The antibody Fv covered a largely helical surface on a Bifidobacterium sugar transferase, together with the loop that ends the target chain. Every complex described here was modelled, and every binding outcome was a prediction rather than a measurement.

Target sequence: MAIIINDYQPKGDETVEVQFPGSKTRYKVKSPDALTIGDLRAITSGDIDCFYTLFPAEAHPLLDQLHPEQLNGFITAWTGSPKD

Starting heavy chain (HC) and light chain (LC): VH: QVQLQQSDAELVKPGASVKISCKASGYNTILYPIHWVKQKPEQGLEWIGYIIPFNSITKYNEKFKGKATLTADKSSSTAYMQLNSLTSEDSAVYFCKMKRYSYWGQGTTLTVSS VL: DIVMTQSQKFMSTSLGNRVSVTCKASQNVDDDVAWFQQKPGQSPKTLIYSASTRHSGVPDRFTGSGSGTDFTLTINNVQSEDLAEYFCQQDDSVPVTFGGGTKLEIK

Folding the sequences together gives this model.
């Protein structure tokens, strides 16, 4: 008897769009529900709250320019947490 | 399926502190806010605050700043609420809840008695 | 702070009737409203989230409607087990706030 892992059924949109200050480009980022175990390991294993793996490499310099408050604002919106 | 399991009821003396836990089961639960809510008999529900476990972002109801401290341990998917300088006004049932899966914890009864 | 007002603290009805519980927000909260049921001695149970989406396992006689500032929980074909208190909640912005509750009695 084999254990069959069924296909994942998304519960909502699999991505959200993120636009950085000073850029017109919108980057698609996986929603929290769409993260795989590998994604979770990547973002929780970093010492500096690294979300870089959620973004393509060309967006990383834009992440480097964020103040911590701006990153927290993104995380609040991304997780569906109540606004300030 | 996500479940929230809270720590057992507490009976404590005025002036003491208590730390209530809320363990979330399931994948990706550390990415979502764990809210804390107070309910006294014959009174409504009061929101205390939330914490997002994986990065410890917290927000507090102004009424509970200085009274409550929210922390989390992302490796165990557990959120904690510490209540300080307890008085009889802090006697209540405290719930954790998670919006994402529409779950409430079973509640933790705190009794502050001299 | 956003005040959530449930103008009726008590409601009484008979089995099989339709009852509506109302909730008014002091400012726009989009559809960021949930409805909870709490029976005596129990934890709240989520009935409705996002104003109109029924939580898994909730009977379809419970429906939520509204957006912006005016929200309604409707219970069709009221059953004896619906004896409970009902709360609305907004979580559009901090602080998260709850309505004062509406106690439903079944004659």
């Amino acid at each position: 008897m084999a254990i069959i892992i069924n296909d994942y059924q998304p519960k909502g949109d699999e991505t959200v769009e993120v636009q950085f200050p000073g850029s017109k480009t919108r980057y698609k980022v996986k929603s929290p529900d769409a993260l795989t175990i590998g994604d979770l390991r990547a973002i929780t294993s970093g010492d500096i709250d690294c979300f870089y793996t959620l973004f393509p490499a060309e967006a990383h310099p834009l992440l480097d320019q964020l103040h911590p408050e701006q990153l927290n604002g993104f995380i609040t919106a991304w997780t569906g947490s109540p606004k300030d | 399926q996500v479940q929230l399991q809270q720590s057992d009821a507490e009976l404590v003396k005025p002036g003491a502190s208590v730390k209530i836990s809320c363990k979330a089961s399931g994948y990706n639960t550390i990415l979502y806010p764990i809210h804390w809510v107070k309910q006294k008999p014959e009174q409504g529900l009061e929101w205390i605050g939330y914490i997002i476990p994986f990065n410890s972002i917290t927000k507090y109801n102004e009424k509970f700043k200085g009274k409550a401290t929210l922390t989390a341990d992302k490796s165990s998917s557990t959120a904690y609420m510490q209540l300080n300088s307890l008085t009889s006004e802090d006697s209540a049932v405290y719930f954790c809840k998670m919006k994402r899966y529409s779950y409430w914890g079973q509640g933790t009864t705190l009794t502050v008695s001299s | 702070d956003i005040v959530m007002t449930q103008s009726q603290k008590f409601m009484s009805t008979s089995l099989g009737n339709r009852v509506s519980v109302t909730c008014k927000a002091s400012q726009n909260v989009d559809d960021d409203v949930a409805w909870f049921q709490q029976k005596p001695g129990q934890s709240p149970k989520t009935l409705i989230y996002s104003a109109s989406t029924r939580h898994s396992g909730v009977p379809d006689r419970f429906t939520g409607s509204g957006s912006g500032t005016d929200f309604t929980l409707t219970i069709n074909n009221v059953q004896s087990e619906d004896l409970a208190e009902y709360f609305c909640q907004q979580d559009d912005s901090v602080p998260v706030t709850f309505g004062g509750g509406t106690k439903l009695e079944i004659k």

Numbering runs sequentially along each chain, and residues without an HC or LC label belong to the target. Each round was compared with the parent, the best design up to that point.

The first round made LC V94G. The valine, in CDR-L3, had packed against Pro82 and Asp84 and shared a backbone hydrogen bond with Lys83. Grafting the glycine onto the parent loosened its predicted grip, and the change was dropped. No reliable pose emerged, but glycine probably gave up the packing and made the hydrogen-bonding backbone more flexible.

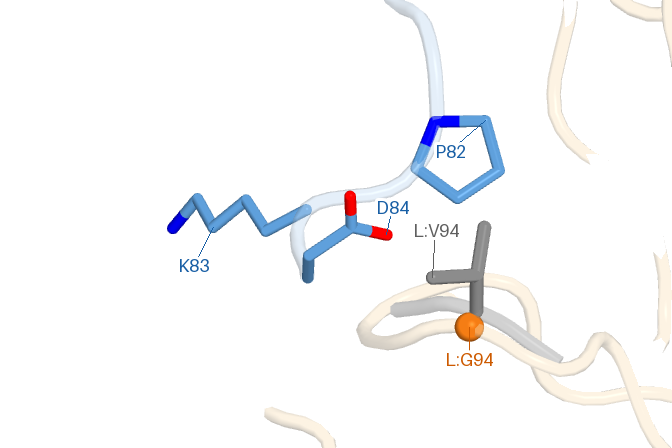
LC V94G beside Pro82, Lys83 and Asp84, with the old side chain gray, the new one orange and target residues blue. These views use one predicted model apiece and draw its polar contacts as dashes; the discussion ignores those that don't recur across predictions.

Round two combined HC N28M and Y32F with LC V94M. In CDR-H1, HC Asn28 had hydrogen-bonded to the backbone of Pro32 and Leu35, while HC Tyr32 packed on Pro32 and hydrogen-bonded to Asp33. LC Val94 lay against the terminal loop. These changes, placed in the parent, shifted predicted binding unfavorably and were discarded. The pose was uncertain, though removing the amide and hydroxyl plausibly cost hydrogen bonds.

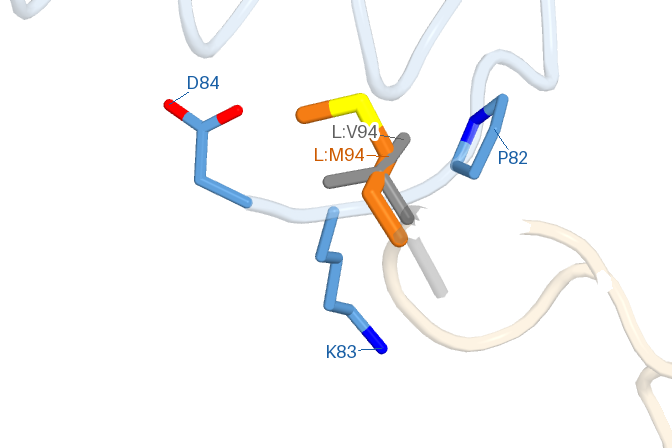
LC V94M with Pro82, Lys83 and Asp84.

Next came HC P33N and LC V94N, replacing a proline that rested on Ser81 and the valine against Pro82 and Asp84. The computed effect on binding was negative, so the parent stayed. The complex could not be modelled with confidence. Asparagine may have suited these packing roles poorly, at either position or both.

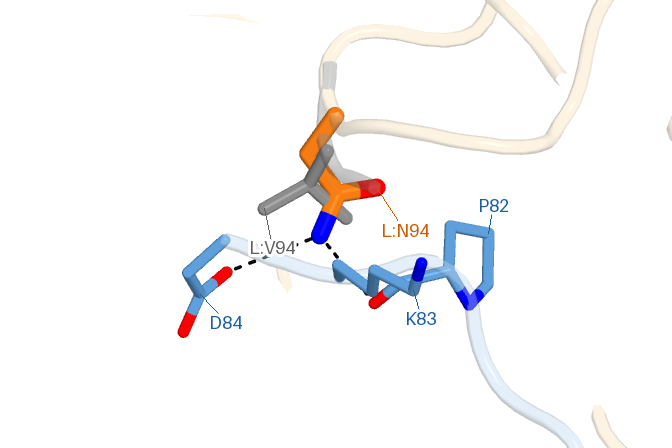
LC V94N near Pro82, Lys83 and Asp84.

Round four changed CDR-H2 with HC F54K, N55K and I57W. HC Phe54 had packed on Phe51 and Ile75, HC Asn55 had grazed Ile75, and HC Ile57 had lain against Asn72 and Ile75. Following these changes, the target was predicted to be bound far worse, and none was kept. There was no dependable pose, but lysines would be costly to bury on this hydrophobic patch, and tryptophan may have crowded it.

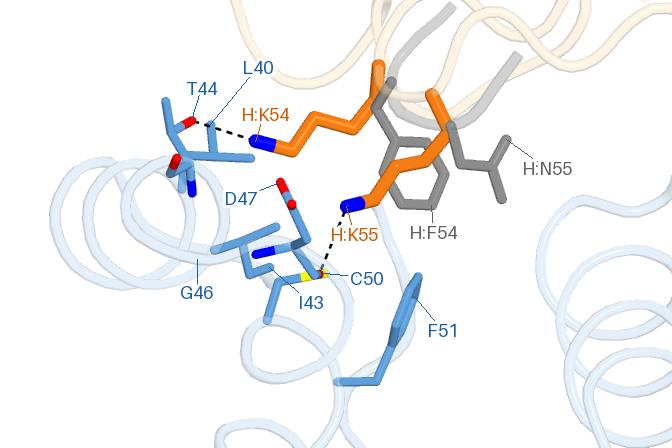
HC F54K and N55K near Leu40, Ile43, Thr44 and Phe51.

Round five paired HC I57Q with LC D92Y. The isoleucine had packed on Asn72 and Ile75, and the aspartate had held Lys83 through a salt bridge and a backbone hydrogen bond. Grafting on the pair improved the predicted grip, making this the new parent. HC Gln57 hydrogen-bonded to Thr76, while LC Tyr92 kept the backbone bond and traded the salt bridge for packing on Lys83. HC Asn28 lost its bond to Pro32. Glutamine's ability to reach a polar partner may have helped, although this round could not separate the changes.

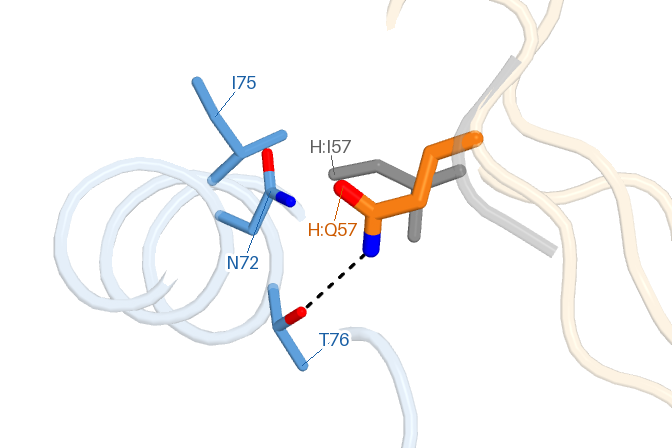
HC I57Q with Asn72, Ile75 and Thr76.

HC I52N and F54M followed. HC Ile52 had packed on Thr79, and HC Phe54 now lay against Ile43 and Phe51. Placed in the parent, they moved computed binding unfavorably and were set aside. HC Met54 kept those neighbors and added Trp78, but HC Asn52 only brushed Ile75 and Thr79. Weaker packing there, or loss of the aromatic ring, perhaps outweighed new hydrogen bonds elsewhere.

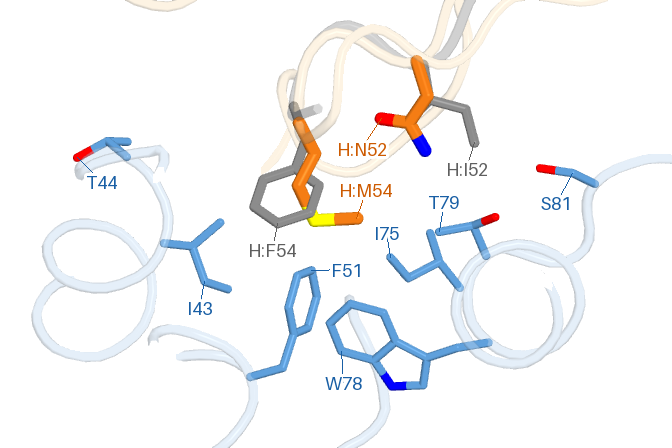
HC F54M and I52N among Ile43, Phe51, Ile75, Trp78 and Thr79.

Round seven made HC N28R alone, where the parent's asparagine packed on Leu40. The predicted effect was positive, and the change was carried forward. The arginine hydrogen-bonded to the backbone of Pro32, Asp33 and Leu35 and packed on Asp33. Its long reach and hydrogen-bond donors probably suited the backbone carbonyls there. The gain came even though HC Arg100 now sat near the like-charged Lys11.

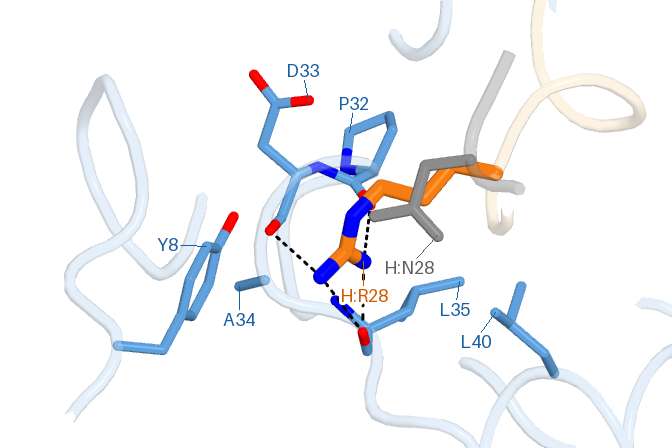
HC N28R with Pro32, Asp33, Leu35 and Leu40.

Round eight tried HC N55I and LC S93Y, where the asparagine had skimmed Ile75 and the serine had packed on Lys83. Following both changes, the target was expected to be bound about as well as before, and the parent was retained. HC Ile55 packed on Phe51 and Ile75, and LC Tyr93 stayed on Lys83. However, HC Leu31 left Leu35 and LC Val94 left Asp84, so gains and losses may have cancelled.

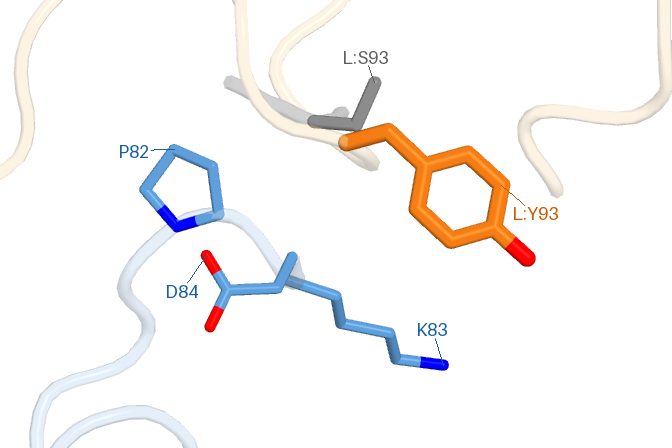
LC S93Y beside Pro82, Lys83 and Asp84.

Then came HC Y32H and K99Y. The tyrosine had packed on Pro32 and hydrogen-bonded to Asp33, while the CDR-H3 lysine had hardly reached Gly80. Grafting these on greatly loosened the modelled grip, and both were dropped. HC Tyr99 packed on Gly80 and bonded to its backbone, but HC His32 made only glancing contacts. Histidine was probably too short to replace the tyrosine's bond to Asp33, though the bulk at HC 99 may also have hurt.

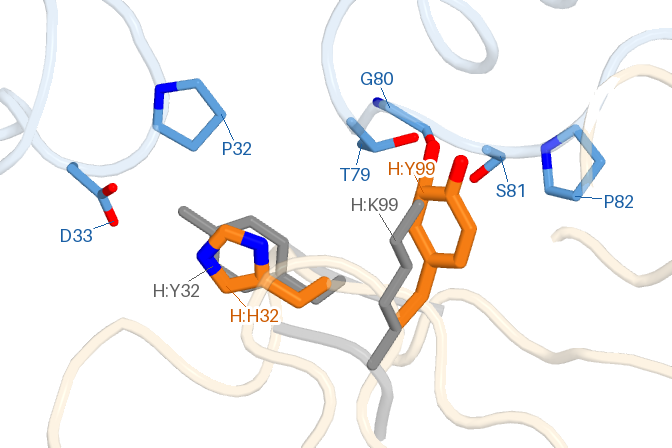
HC Y32H and K99Y with Pro32, Asp33, Thr79 and Gly80.

Round ten combined HC N55A and T58I with LC V33L. HC Asn55 had grazed Ile75, and the other two residues had no lasting target contact. The set, placed in the parent, shifted predicted binding favorably and became the new parent. HC Ala55 packed on Phe51 and Ile75, while HC Ile58 and LC Leu33 stayed off the target. A small nonpolar group may have fitted well, but isoleucine had reached the same partners without a net gain, and indirect effects of the other changes remained possible.

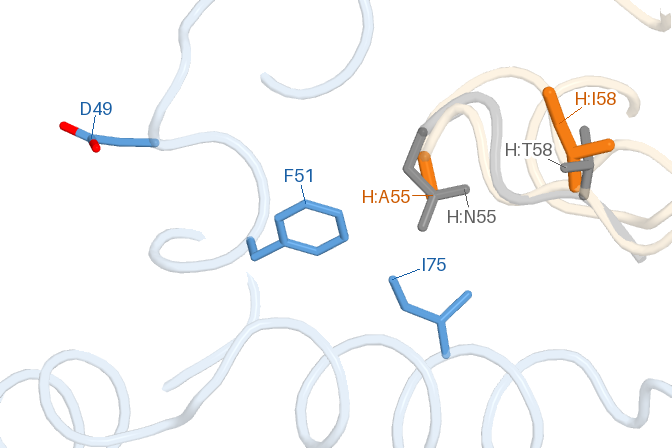
HC N55A and T58I near Asp49, Phe51 and Ile75.

Round eleven made HC R28I, A55L and Q57I. The arginine had bonded to the backbone around Asp33, the alanine had packed on Phe51 and Ile75, and the glutamine had bonded to Thr76. The computed effect was strongly negative, and the parent stood. HC Ile28 packed on Leu40, HC Leu55 lost Phe51, and HC Ile57 retained only its packing on Asn72 and Ile75. Hydrophobic contact apparently could not replace the lost hydrogen bonds.

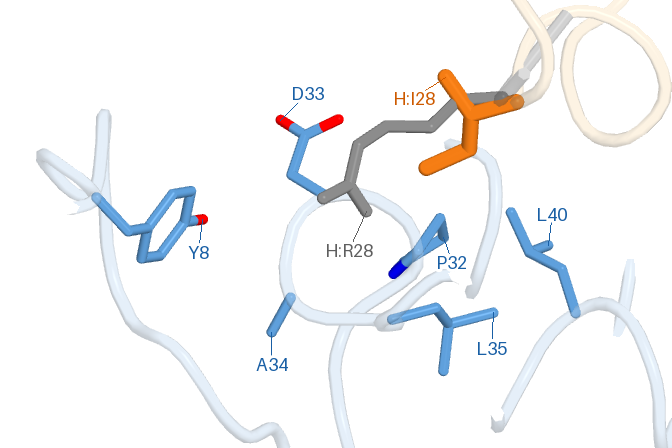
HC R28I with Pro32, Asp33, Leu35 and Leu40.

HC L31W and LC S93T came next. The leucine had nestled against Pro32, Leu35 and Leu40, and the serine against Lys83. Following these changes, the target was predicted to be bound worse, so neither was kept. HC Trp31 touched the same residues, but LC Thr93 only skimmed the terminal loop, and HC Ala55 lost Phe51. The larger ring may have nudged the binder out of position.

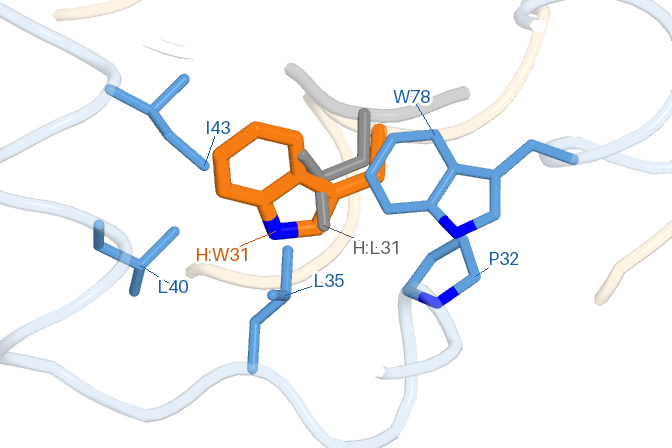
HC L31W against Pro32, Leu35 and Leu40.

Round thirteen joined HC Y27I and A55G with LC S93T. HC Tyr27 had lightly touched Ile37 and Leu40, HC Ala55 had packed on Phe51 and Ile75, and LC Ser93 on Lys83. Grafting them on sharply weakened the predicted grip, and they were discarded. HC Ile27 made no sustained contact and HC Gly55 scarcely reached Phe51, while LC Thr93 still packed on Lys83. Losing the alanine's methyl group, or the tyrosine's support for its loop, could have been responsible.

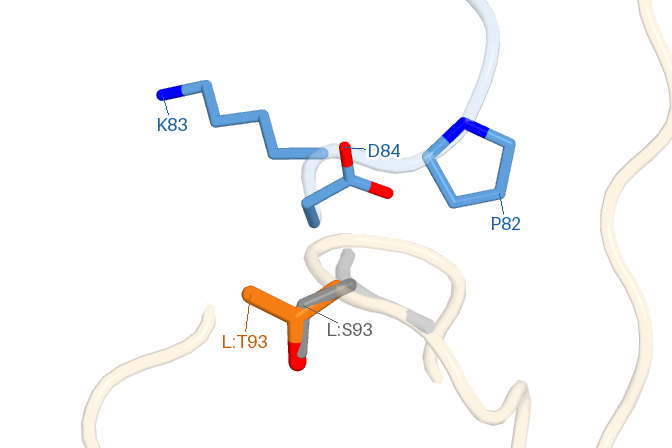
LC S93T with Pro82, Lys83 and Asp84.

Round fourteen tried HC P33T and LC Y92W. The proline by now only brushed Thr79 and Ser81, and the tyrosine packed on Lys83 and bonded to its backbone. Placed in the parent, the pair shifted modelled binding unfavorably and was dropped. HC Thr33 gained a hydrogen bond to Ser81, LC Trp92 kept the tyrosine's contacts, and HC Lys74 lost its packing on Thr44. These contacts did not clearly explain the decline.

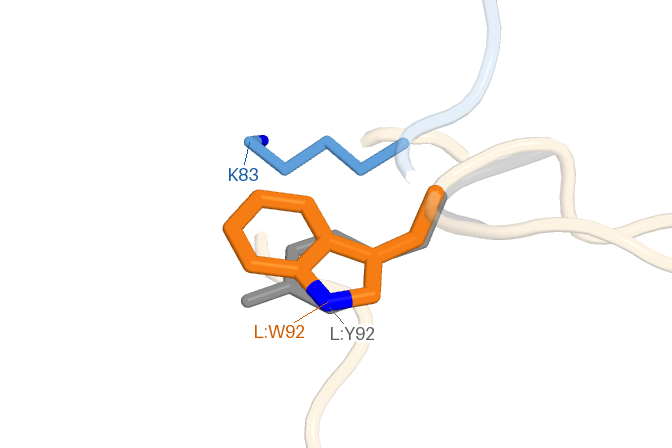
LC Y92W beside Lys83.

LC Y92D then restored the starting residue in place of the tyrosine lying on Lys83. The predicted effect was about neutral, and the parent kept its tyrosine. The salt bridge returned and the backbone bond persisted, although LC Ser93 lost its packing on Lys83. Charge pairing and aromatic packing seemed interchangeable here, which suggested that HC I57Q had supplied the gain in round five.

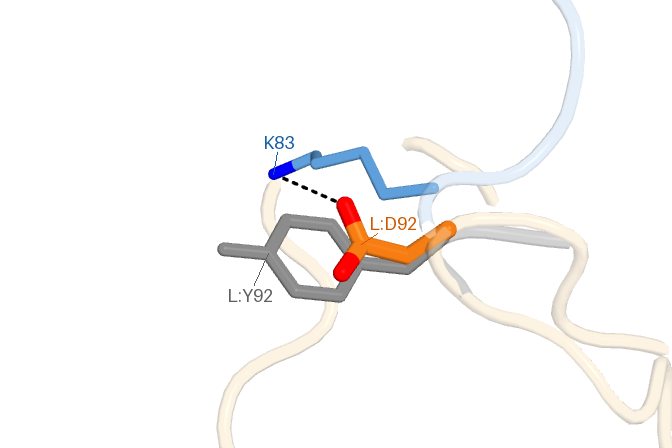
LC Y92D beside Lys83.

Round sixteen made HC I52F and LC V96L, enlarging residues that had packed on Thr79 and Pro82, respectively. Following these changes, the target was expected to be bound far worse, and both were dropped. No trustworthy pose was obtained, so crowding at either site remained only a possibility.

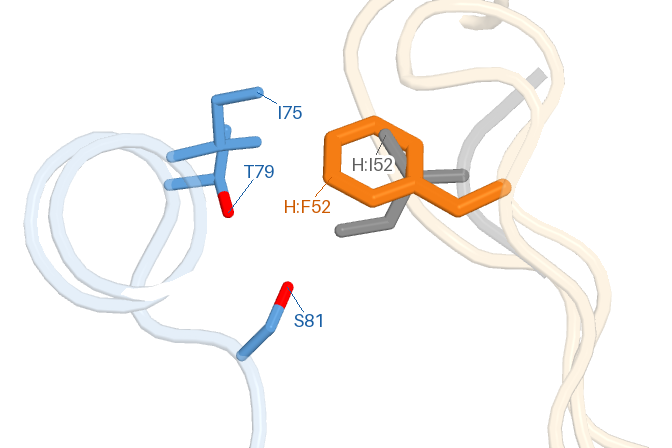
HC I52F near Ile75, Thr79 and Ser81.

The best design came from round ten and carried HC N28R, N55A, I57Q and T58I with LC V33L and D92Y. It was predicted to bind far better than the start, with a confidently modelled interface.

Final sequences: VH: QVQLQQSDAELVKPGASVKISCKASGYRTILYPIHWVKQKPEQGLEWIGYIIPFASQIKYNEKFKGKATLTADKSSSTAYMQLNSLTSEDSAVYFCKMKRYSYWGQGTTLTVSS VL: DIVMTQSQKFMSTSLGNRVSVTCKASQNVDDDLAWFQQKPGQSPKTLIYSASTRHSGVPDRFTGSGSGTDFTLTINNVQSEDLAEYFCQQDYSVPVTFGGGTKLEIK

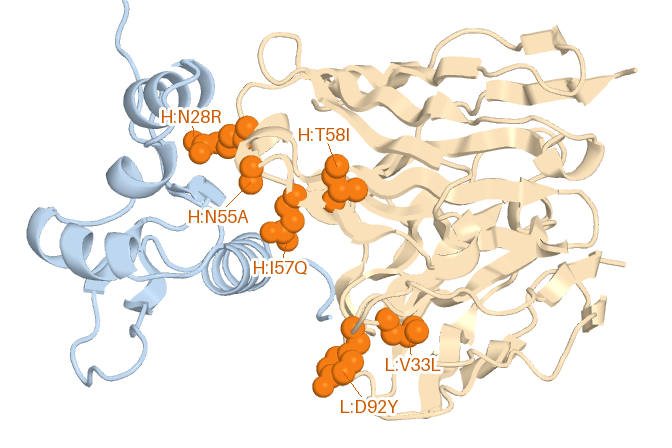
The whole final complex, with the target pale blue, the binder pale orange and side chains that differ from the start as orange spheres.

Around Pro32, Asp33 and Leu35, the predictions favored hydrogen-bond donors: HC Arg28 for the backbone and HC Tyr32 for Asp33, with HC Arg100 supplying a salt bridge and HC Leu31 packing alongside. On the hydrophobic patch of Ile43, Phe51, Ile75 and Trp78, they favored aromatic HC Phe54 and small HC Ala55, flanked by HC Ile52 on Thr79 and polar HC Gln57 on Thr76. Along the terminal loop, they favored compact LC Val94 and Val96 against Pro82, where HC His35 and Tyr50 also packed. Backbone bonds held Lys83, HC Lys59 paired with Asp84, and LC 92 accepted either tyrosine or aspartate.

The predictions argued against glycine at LC 94, lysines on the hydrophobic patch, bulkier residues at HC 31, HC 52 or LC 96, and giving up the hydrogen bonds at HC 28, 32 and 57. Only HC 28, LC 92 and LC 94 were ever changed alone, so the other preferences remained inferences from combined changes and modelled contacts.